# Nanobody variants against a Chlorobium TusA family sulfurtransferase

The target was a sulfurtransferase of the TusA family from Chlorobium.

Target sequence: MKTLRRLFLANHDIAYTLDVQGISCPANAVRVKAAVGELKDGELLEVLVDEGEAVLRVARTLKDSGYRIVKVEPREQGLSVIVSKK

Starting nanobody, numbered sequentially: QVQLQESGGGLVQAGGSLRLSCAASERTLSYYNMGWFRQAPGREREFLAQITRTGGSTYYAESVKDRTTISRDNAKNTVYLEMNNLNADDTGIYFCAAGAYTRYGRAESYDYWGQGTQVTVSS

The predicted pose of the binder on its target:
């Protein structure tokens, strides 16, 4: 059964999704910082963000705040950034 | 404040489909994740589906995901729930809900709730 517990990069492990697509800097980063402050150990946050300056600013904010970017995936529009506390 | 109003409920025959709408007045829903929940008498509120503010991600309760679709039209300030192949266990009051920082499946993470619309499934 252990092999059936493969992590679906799926909504089952994600505590919540913050969608900041279409929100410009720095407001997008402010919202991301507030959201990661609510994360508990073992939880994942999905951030939906535009490519380009937006994702770079968000990524910098997460790293400067001590949060780990677990995965970045392209979507039909923008990017999905998966974040953990550690 | 966000005031949400569901519509589209009523009596539906088993095997049929429902399409619910949830509209807001006074405020745009484009700032909020939107969710649908339902509640049968004597039971706790059950999560059905969530869609993010832009529609970039959707999430479904496992028990209904094969027959349920959540969608939104931000230009019309409306969110929708479609559910097919209904049965008697689908009878209940269906609620839409809005929140900026919602947790998957967690009703308490939604800040604003509609009044609900009754769906009754008959054989």
């Amino acid at each position: 059964m252990k092999t059936l517990r493969r992590l679906f990069l799926a909504n089952h492990d994600i505590a919540y999704t913050l969608d900041v697509q279409g929100i410009s800097c720095p407001a997008n980063a402010v919202r991301v910082k507030a959201a990661v402050g609510e994360l508990k150990d073992g939880e994942l946050l999905e951030v939906l963000v535009d490519e380009g300056e937006a994702v770079l600013r968000v990524a910098r904010t997460l790293k400067d705040s001590g949060y780990r970017i677990v995965k970045v995936e392209p979507r039909e529009q923008g990017l999905s950034v998966i974040v953990s506390k550690k | 404040q966000v005031q949400l109003q569901e519509s589209g409920g009523g009596l539906v025959q088993a095997g049929g489909s429902l399409r619910l709408s949830c509209a807001a007045s006074e405020r745009t829903l484009s700032y909020y994740n939107m969710g649908w929940f339902r509640q049968a008498p004597g039971r706790e509120r059950e999560f059905l589906a969530q869609i993010t503010r832009t529609g970039g991600s959707t999430y479904y309760a496992e028990s209904v995901k094969d027959r349920t679709t959540i969608s939104r039209d931000n230009a019309k300030n409306t969110v929708y729930l479609e559910m097919n192949n209904l049965n008697a266990d689908d009878t209940g009051i269906y609620f839409c809900a809005a929140g900026a920082y919602t947790r998957y499946g967690r009703a308490e993470s939604y800040d604003y709730w509609g009044q609900g619309t009754q769906v009754t499934v008959s054989s």

All structures and binding outcomes here were computed, not measured.

## N to L at position 33, R to K at position 106

Binder N33, in CDR1, hydrogen-bonded to the backbone of target T17, while R106 in CDR3 had no lasting contact. Predicted affinity fell, and the starting design remained the running best. The variant could not be placed reliably, though leucine's inability to make that hydrogen bond may have mattered.

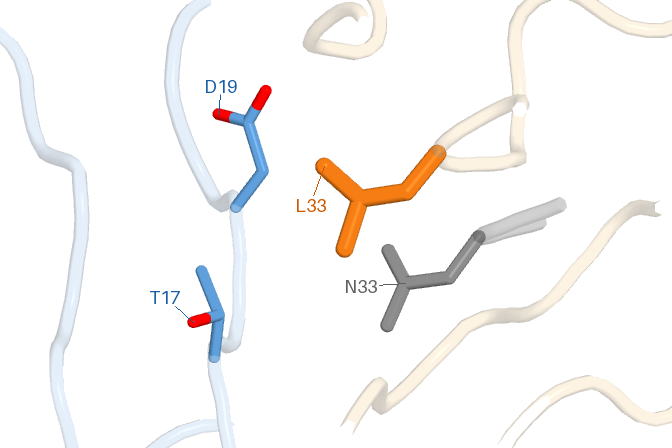
Position 33 changed from N to L near target T17 and D19, with the old side chain gray, the new one orange and target residues blue. Here and below, any dashes link polar atoms that lie close in one sampled model; the description keeps to bonds found in a majority of the models.

## Y to K at position 59, Y to N at position 104

Y59 in CDR2 grazed target N11, and Y104 in CDR3 made a backbone-to-backbone hydrogen bond with target A15. Predicted affinity rose, and both changes were kept. N104 retained that bond, added one to the target's I14 backbone and packed against A15 and Y16. K59 remained peripheral. A small amide plausibly suited this exposed backbone, although the two changes were not separated.

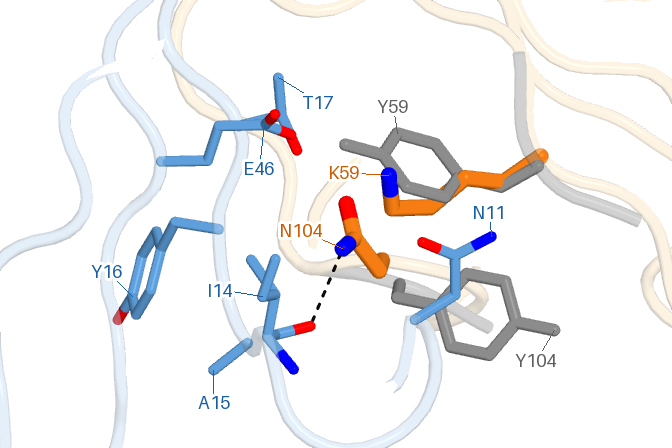
Y to N at 104 and Y to K at 59, with target N11, I14 to T17 and E46.

## R to K at position 53, Y to W at position 101

R53 in CDR2 hydrogen-bonded to the backbone of target D19 and Q21, formed a salt bridge with D19 and packed against D19 and I23. Y101 in CDR3 rested on target L18. The pair lowered predicted affinity. K53 lost the salt bridge and the Q21 and I23 contacts, while W101 shifted to target Y16 and A35. Lysine probably could not replace arginine's broad hydrogen-bonding group.

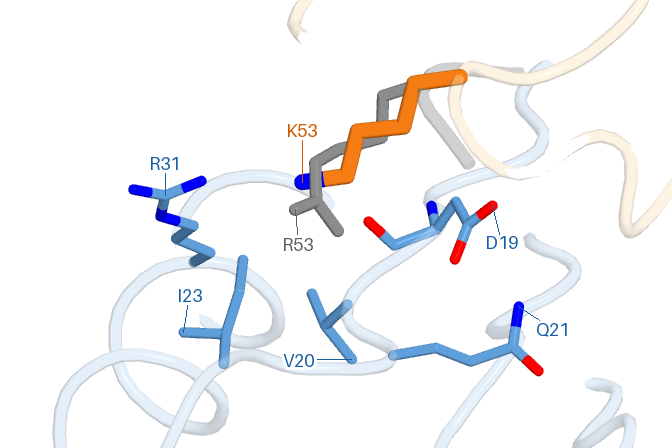
R to K at 53, with target D19, Q21, I23 and R31.

## G to A at position 56, A to E at position 100

The backbone of G56 in CDR2 hydrogen-bonded to target R75, and A100 in CDR3 made no consistent contact. Predicted affinity was higher, making this the running best. A56 preserved the bond, and E100 formed a salt bridge with R31 on the target's helix. Charge pairing may have helped, as might alanine's stiffening of the loop.

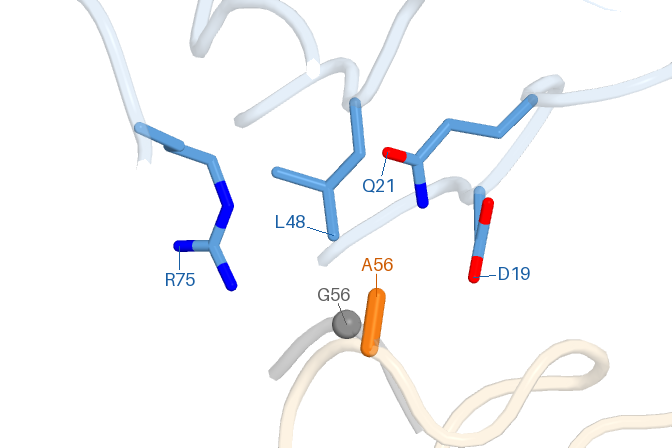
G to A at 56, with target D19, Q21, L48 and R75.

## Y to G at position 31, G to E at position 55

Binder Y31 in CDR1 brushed target R31, and G55 in CDR2 brushed target D19. Predicted affinity fell sharply, even though binder N104 gained a hydrogen bond to target T17. G31 lost contact and E55 stayed marginal, which explained little. Glutamate may have been repelled by D19, or the turn may have needed glycine.

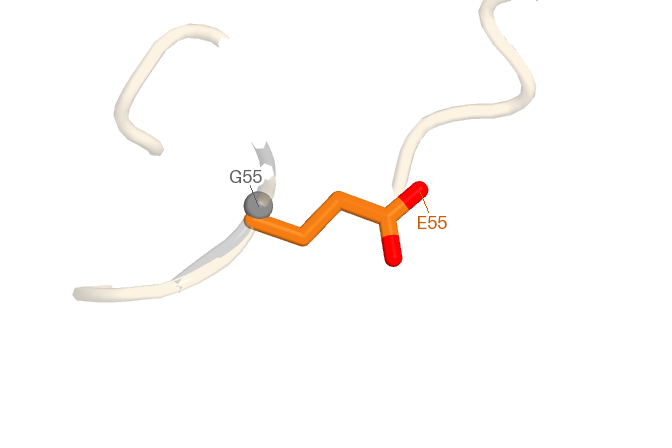
G to E at 55, with no target residue close enough to draw.

## T to S at position 54, Y to N at position 101

T54 in CDR2 hydrogen-bonded to target D19 and Q21 and packed against D19. Y101 now lay on target L18, A34 and A35. The variant had much lower predicted affinity. S54 kept only the D19 hydrogen bonds, N101 hardly reached the target, and E100 lost its salt bridge. Asparagine was probably too small and polar for this hydrophobic patch.

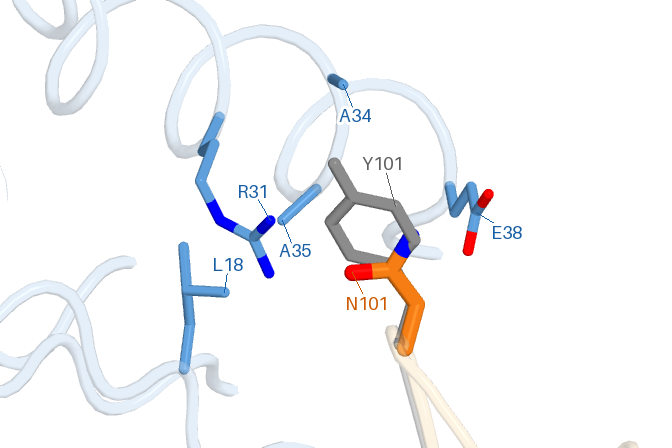
Y to N at 101, with target L18, R31, A34, A35 and E38.

## Y to F at position 101, T to V at position 102

Y101 covered that same patch, while neighbouring T102 skimmed target Y16. Predicted affinity rose, and both changes were carried forward. F101 packed against target Y16, L18, A35 and E38, V102 stayed at the margin, and N104 gained hydrogen bonds to target T17. Removing hydroxyls may have suited the nonpolar surface. E100's salt bridge disappeared, suggesting it was dispensable.

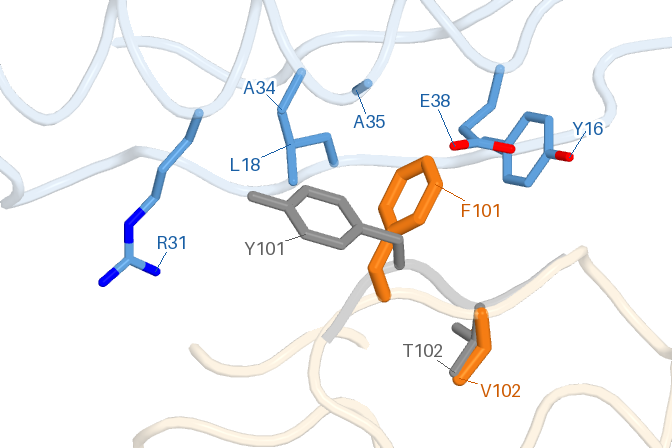
Y to F at 101 and T to V at 102, with target Y16, L18, A35 and E38.

## T to S at position 52, G to W at position 55

T52 in CDR2 packed against target T17 and D19 and hydrogen-bonded to D19, which G55 only grazed. A large drop in predicted affinity followed. S52 held on to D19 but lost T17, and W55 added no packing. Because glutamate had also accompanied a steep fall, position 55 may have tolerated side chains poorly.

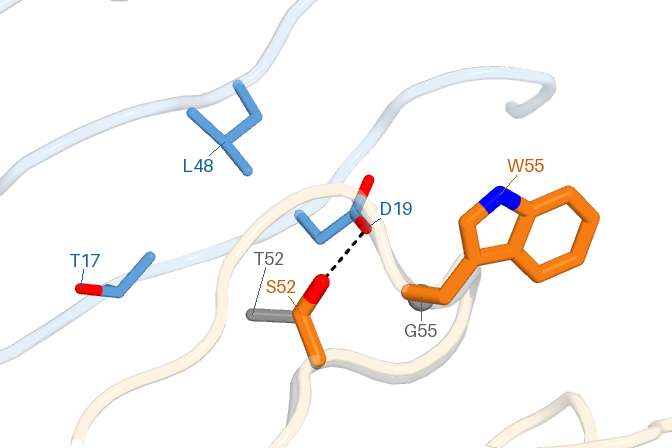
T to S at 52 and G to W at 55, with target T17, D19 and L48.

## R to Y at position 53, R to K at position 103

R53 bonded to the target backbone at D19 and Q21 and packed against D19 and I23. R103 in CDR3 packed against and hydrogen-bonded to target Y16, and formed a salt bridge with E43. Predicted affinity was far lower. Y53 kept the backbone bonds but lost I23, and K103 kept the salt bridge but lost the Y16 hydrogen bond. Arginine's reach and multiple donors may have mattered at either site.

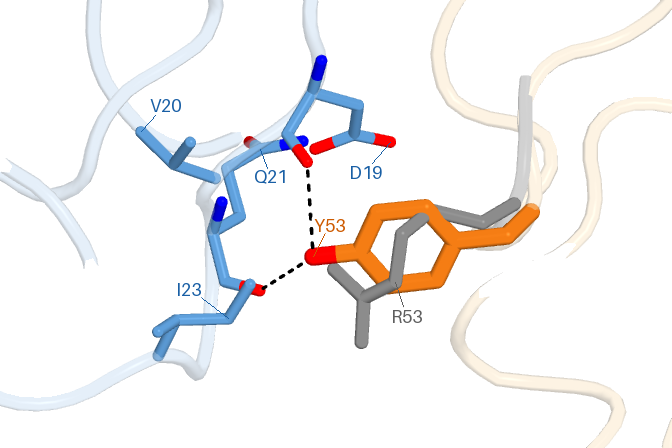
R to Y at 53, with target D19, V20, Q21 and I23.

## A to S at position 56, N to Y at position 104

A56 held target R75 through its backbone, and N104 hydrogen-bonded to target I14, A15 and T17. Predicted affinity fell steeply. S56 added hydrogen bonds to target D19 and Q21, but Y104 retained only the A15 backbone bond, and F101 lost target Y16 and E38. Losing the asparagine network probably outweighed serine's additions.

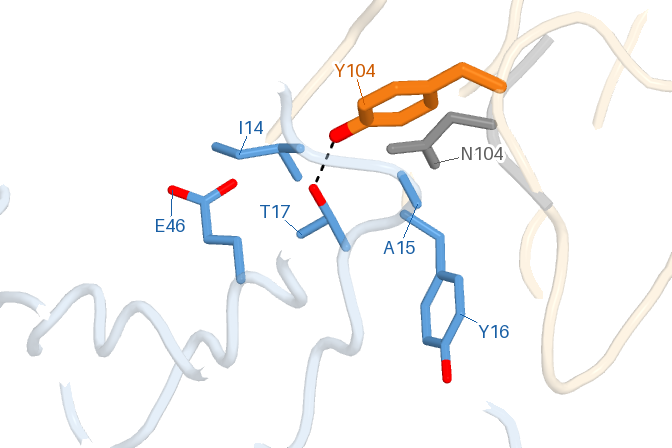
N to Y at 104, with target I14 to T17 and E46.

## K to Y at position 59, N to R at position 104

K59 lightly touched target T17 and E46, while N104 bonded along target I14 to T17. This variant's predicted affinity was lower. Y59 made no stable contact. R104 packed against I14 and A15 but kept only the A15 backbone bond, and a new bond from R103 to the target's E38 backbone did not compensate. Arginine was probably too long to mimic asparagine.

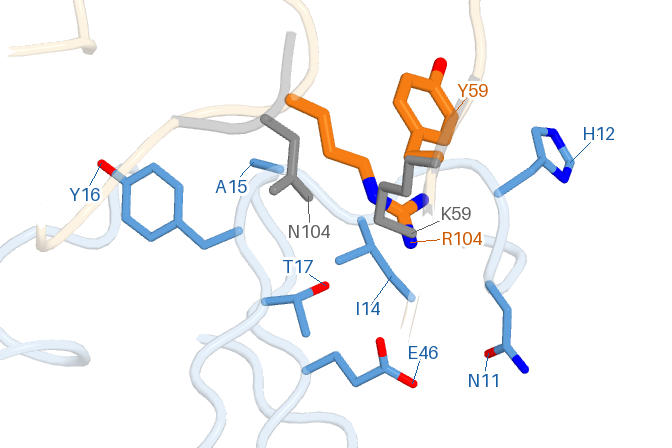
N to R at 104 and K to Y at 59, with target I14 to T17 and E46.

## S to H at position 57, N to T at position 104

S57 in CDR2 grazed target T17, E46, L48 and R75, and N104 carried its hydrogen-bond network. Predicted affinity dropped heavily. No dependable binding pose emerged, so the cause was unclear, though threonine lacks asparagine's amide and histidine needs more room than serine.

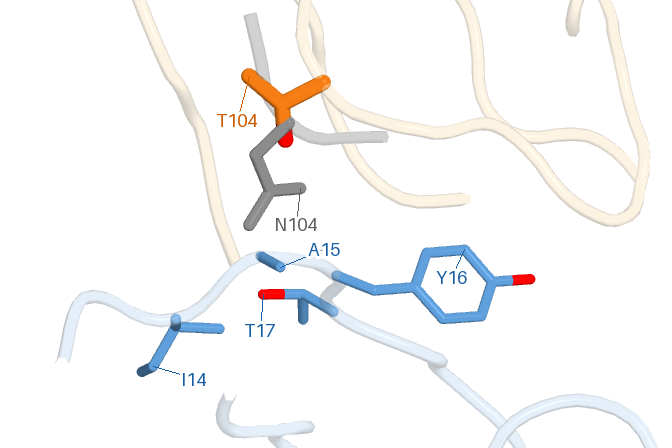
N to T at 104, with target I14 to T17.

## F to L at position 101, S to G at position 109

F101 packed against target Y16, L18, A35 and E38, whereas S109 in CDR3 had no regular contact. Predicted affinity rose, giving a new running best. L101 kept all but L18, G109 stayed clear of the target, and binder T52 lost its packing on target T17. The contacts did not explain the gain, but position 101 apparently needed no aromatic ring.

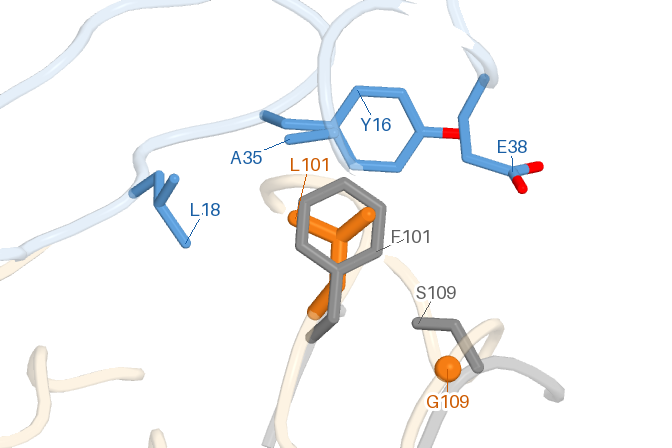
F to L at 101 and S to G at 109, with target Y16, L18, A35 and E38.

## S to P at position 57, E to L at position 108

S57 skimmed target T17, L48 and R75, and E108 in CDR3 skimmed target Y16. Predicted affinity fell. Both new residues remained peripheral, while R103 gained packing on target A15 and moved away from the like-charged K40. These shifts did not account for the decline, though proline may have strained CDR2.

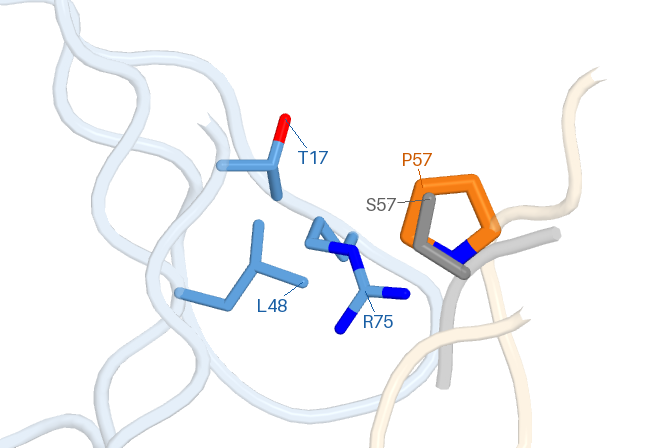
S to P at 57, with target T17, L48 and R75.

## T to I at position 52, A to S at position 56

T52 hydrogen-bonded to and packed against target D19, and A56 bonded to target R75. Predicted affinity was much lower. I52 packed against target T17 and D19 without the hydrogen bond, and T54 lost its backbone bond to D19 and its bond to Q21. S56 gained a bond to D19. The polar network around this aspartate seemed easily disturbed.

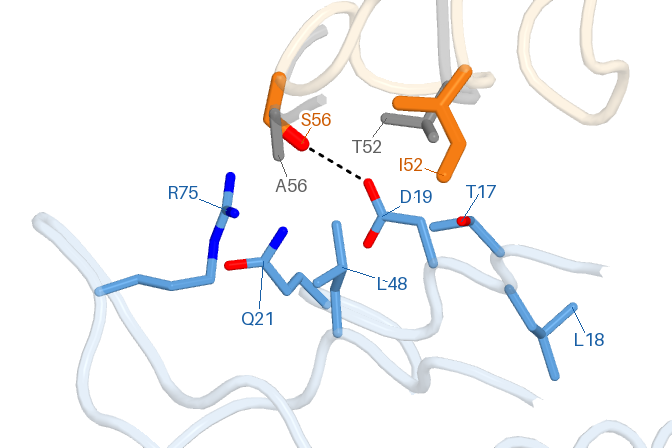
A to S at 56 and T to I at 52, with target T17, D19, Q21 and R75.

## Y to D at position 31, T to H at position 52

Binder Y31 lay at the fringe of target R31, and T52 hydrogen-bonded to target D19. Predicted affinity plunged, and the modelled pose was too uncertain to interpret. Histidine may have been too bulky beside D19, but the change at 31 could also have contributed.

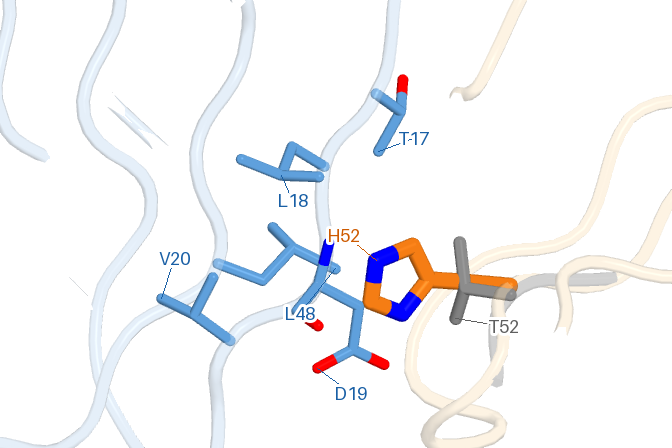
T to H at 52, overlaid on the earlier design's pose, with target T17 to V20 and L48.

## S to T at position 57, R to N at position 103

S57 made only glancing contacts, while R103 engaged target Y16 and E43. The changes brought a steep fall in predicted affinity and left no trustworthy pose. Short, neutral asparagine could not form the E43 salt bridge, a possible cause.

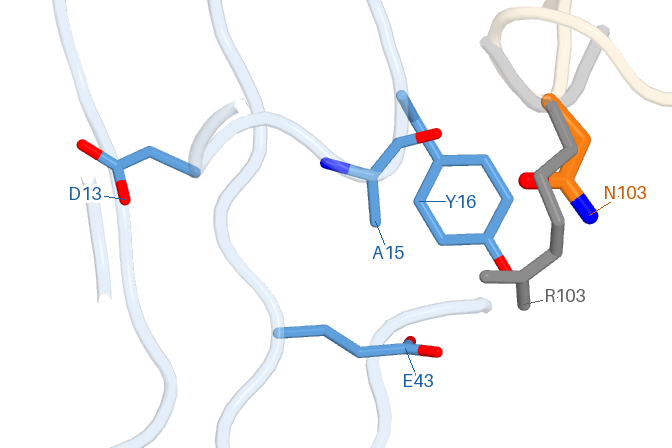
R to N at 103, with target D13, A15, Y16 and E43.

## G to P at position 55, R to Y at position 103

G55 sat at the edge of target D19, and R103 linked target Y16 and E43. Predicted affinity was far lower, with no reliable placement of the binder. Proline may have distorted the CDR2 turn, and tyrosine removed the positive charge facing E43.

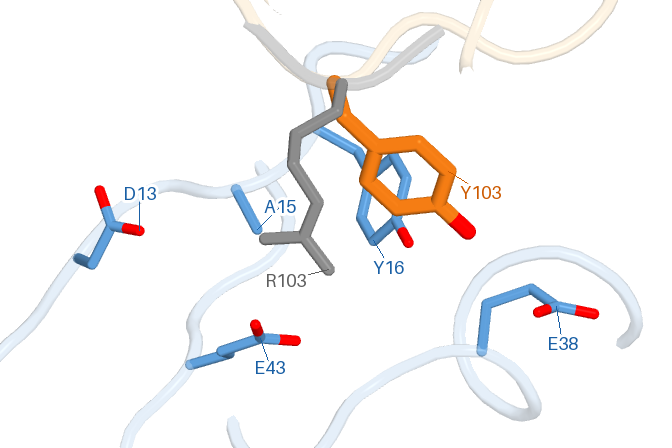
R to Y at 103, overlaid on the earlier design's pose, with target A15, Y16, E38 and E43.

## The final design

The variant that introduced L101 and G109 was the best overall, and also carried A56, K59, E100, V102 and N104. Its interface was modelled with confidence, and its predicted affinity was far higher than the starting design's.

Final sequence: QVQLQESGGGLVQAGGSLRLSCAASERTLSYYNMGWFRQAPGREREFLAQITRTGASTKYAESVKDRTTISRDNAKNTVYLEMNNLNADDTGIYFCAAGELVRNGRAEGYDYWGQGTQVTVSS

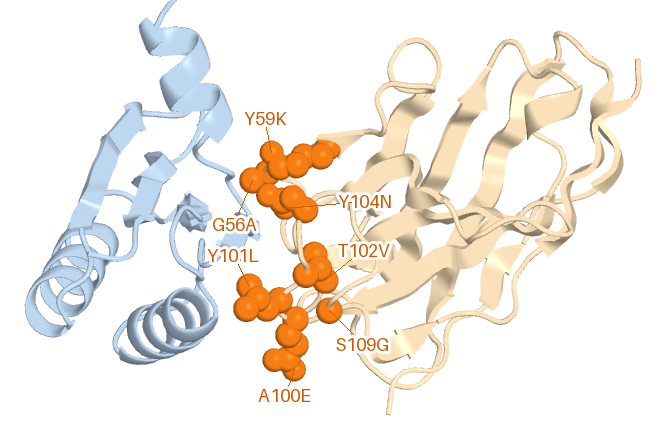
The final complex, with the target pale blue, the binder pale orange and side chains differing from the start as orange spheres.

## What the target wanted from a binder

The predictions favored a polar CDR2 grip on target D19 and Q21, with small hydroxyl-bearing threonines at binder positions 52 and 54 and arginine at 53. Glycine was preferred at 55, and alanine at 56, whose backbone met target R75.

In CDR3, they favored a medium-sized hydrophobe, leucine or phenylalanine, at 101 against target Y16, A35 and E38. Arginine at 103 spanned target Y16 and E43, and asparagine's compact amide at 104 suited target I14 to T17.

Changes to avoid included any side chain at 55, serine at 56, asparagine or tryptophan at 101, and replacements for Y31, T52, R53, S57, R103 or N104 in the binder. Since changes always came in pairs, each single-position preference remained an inference.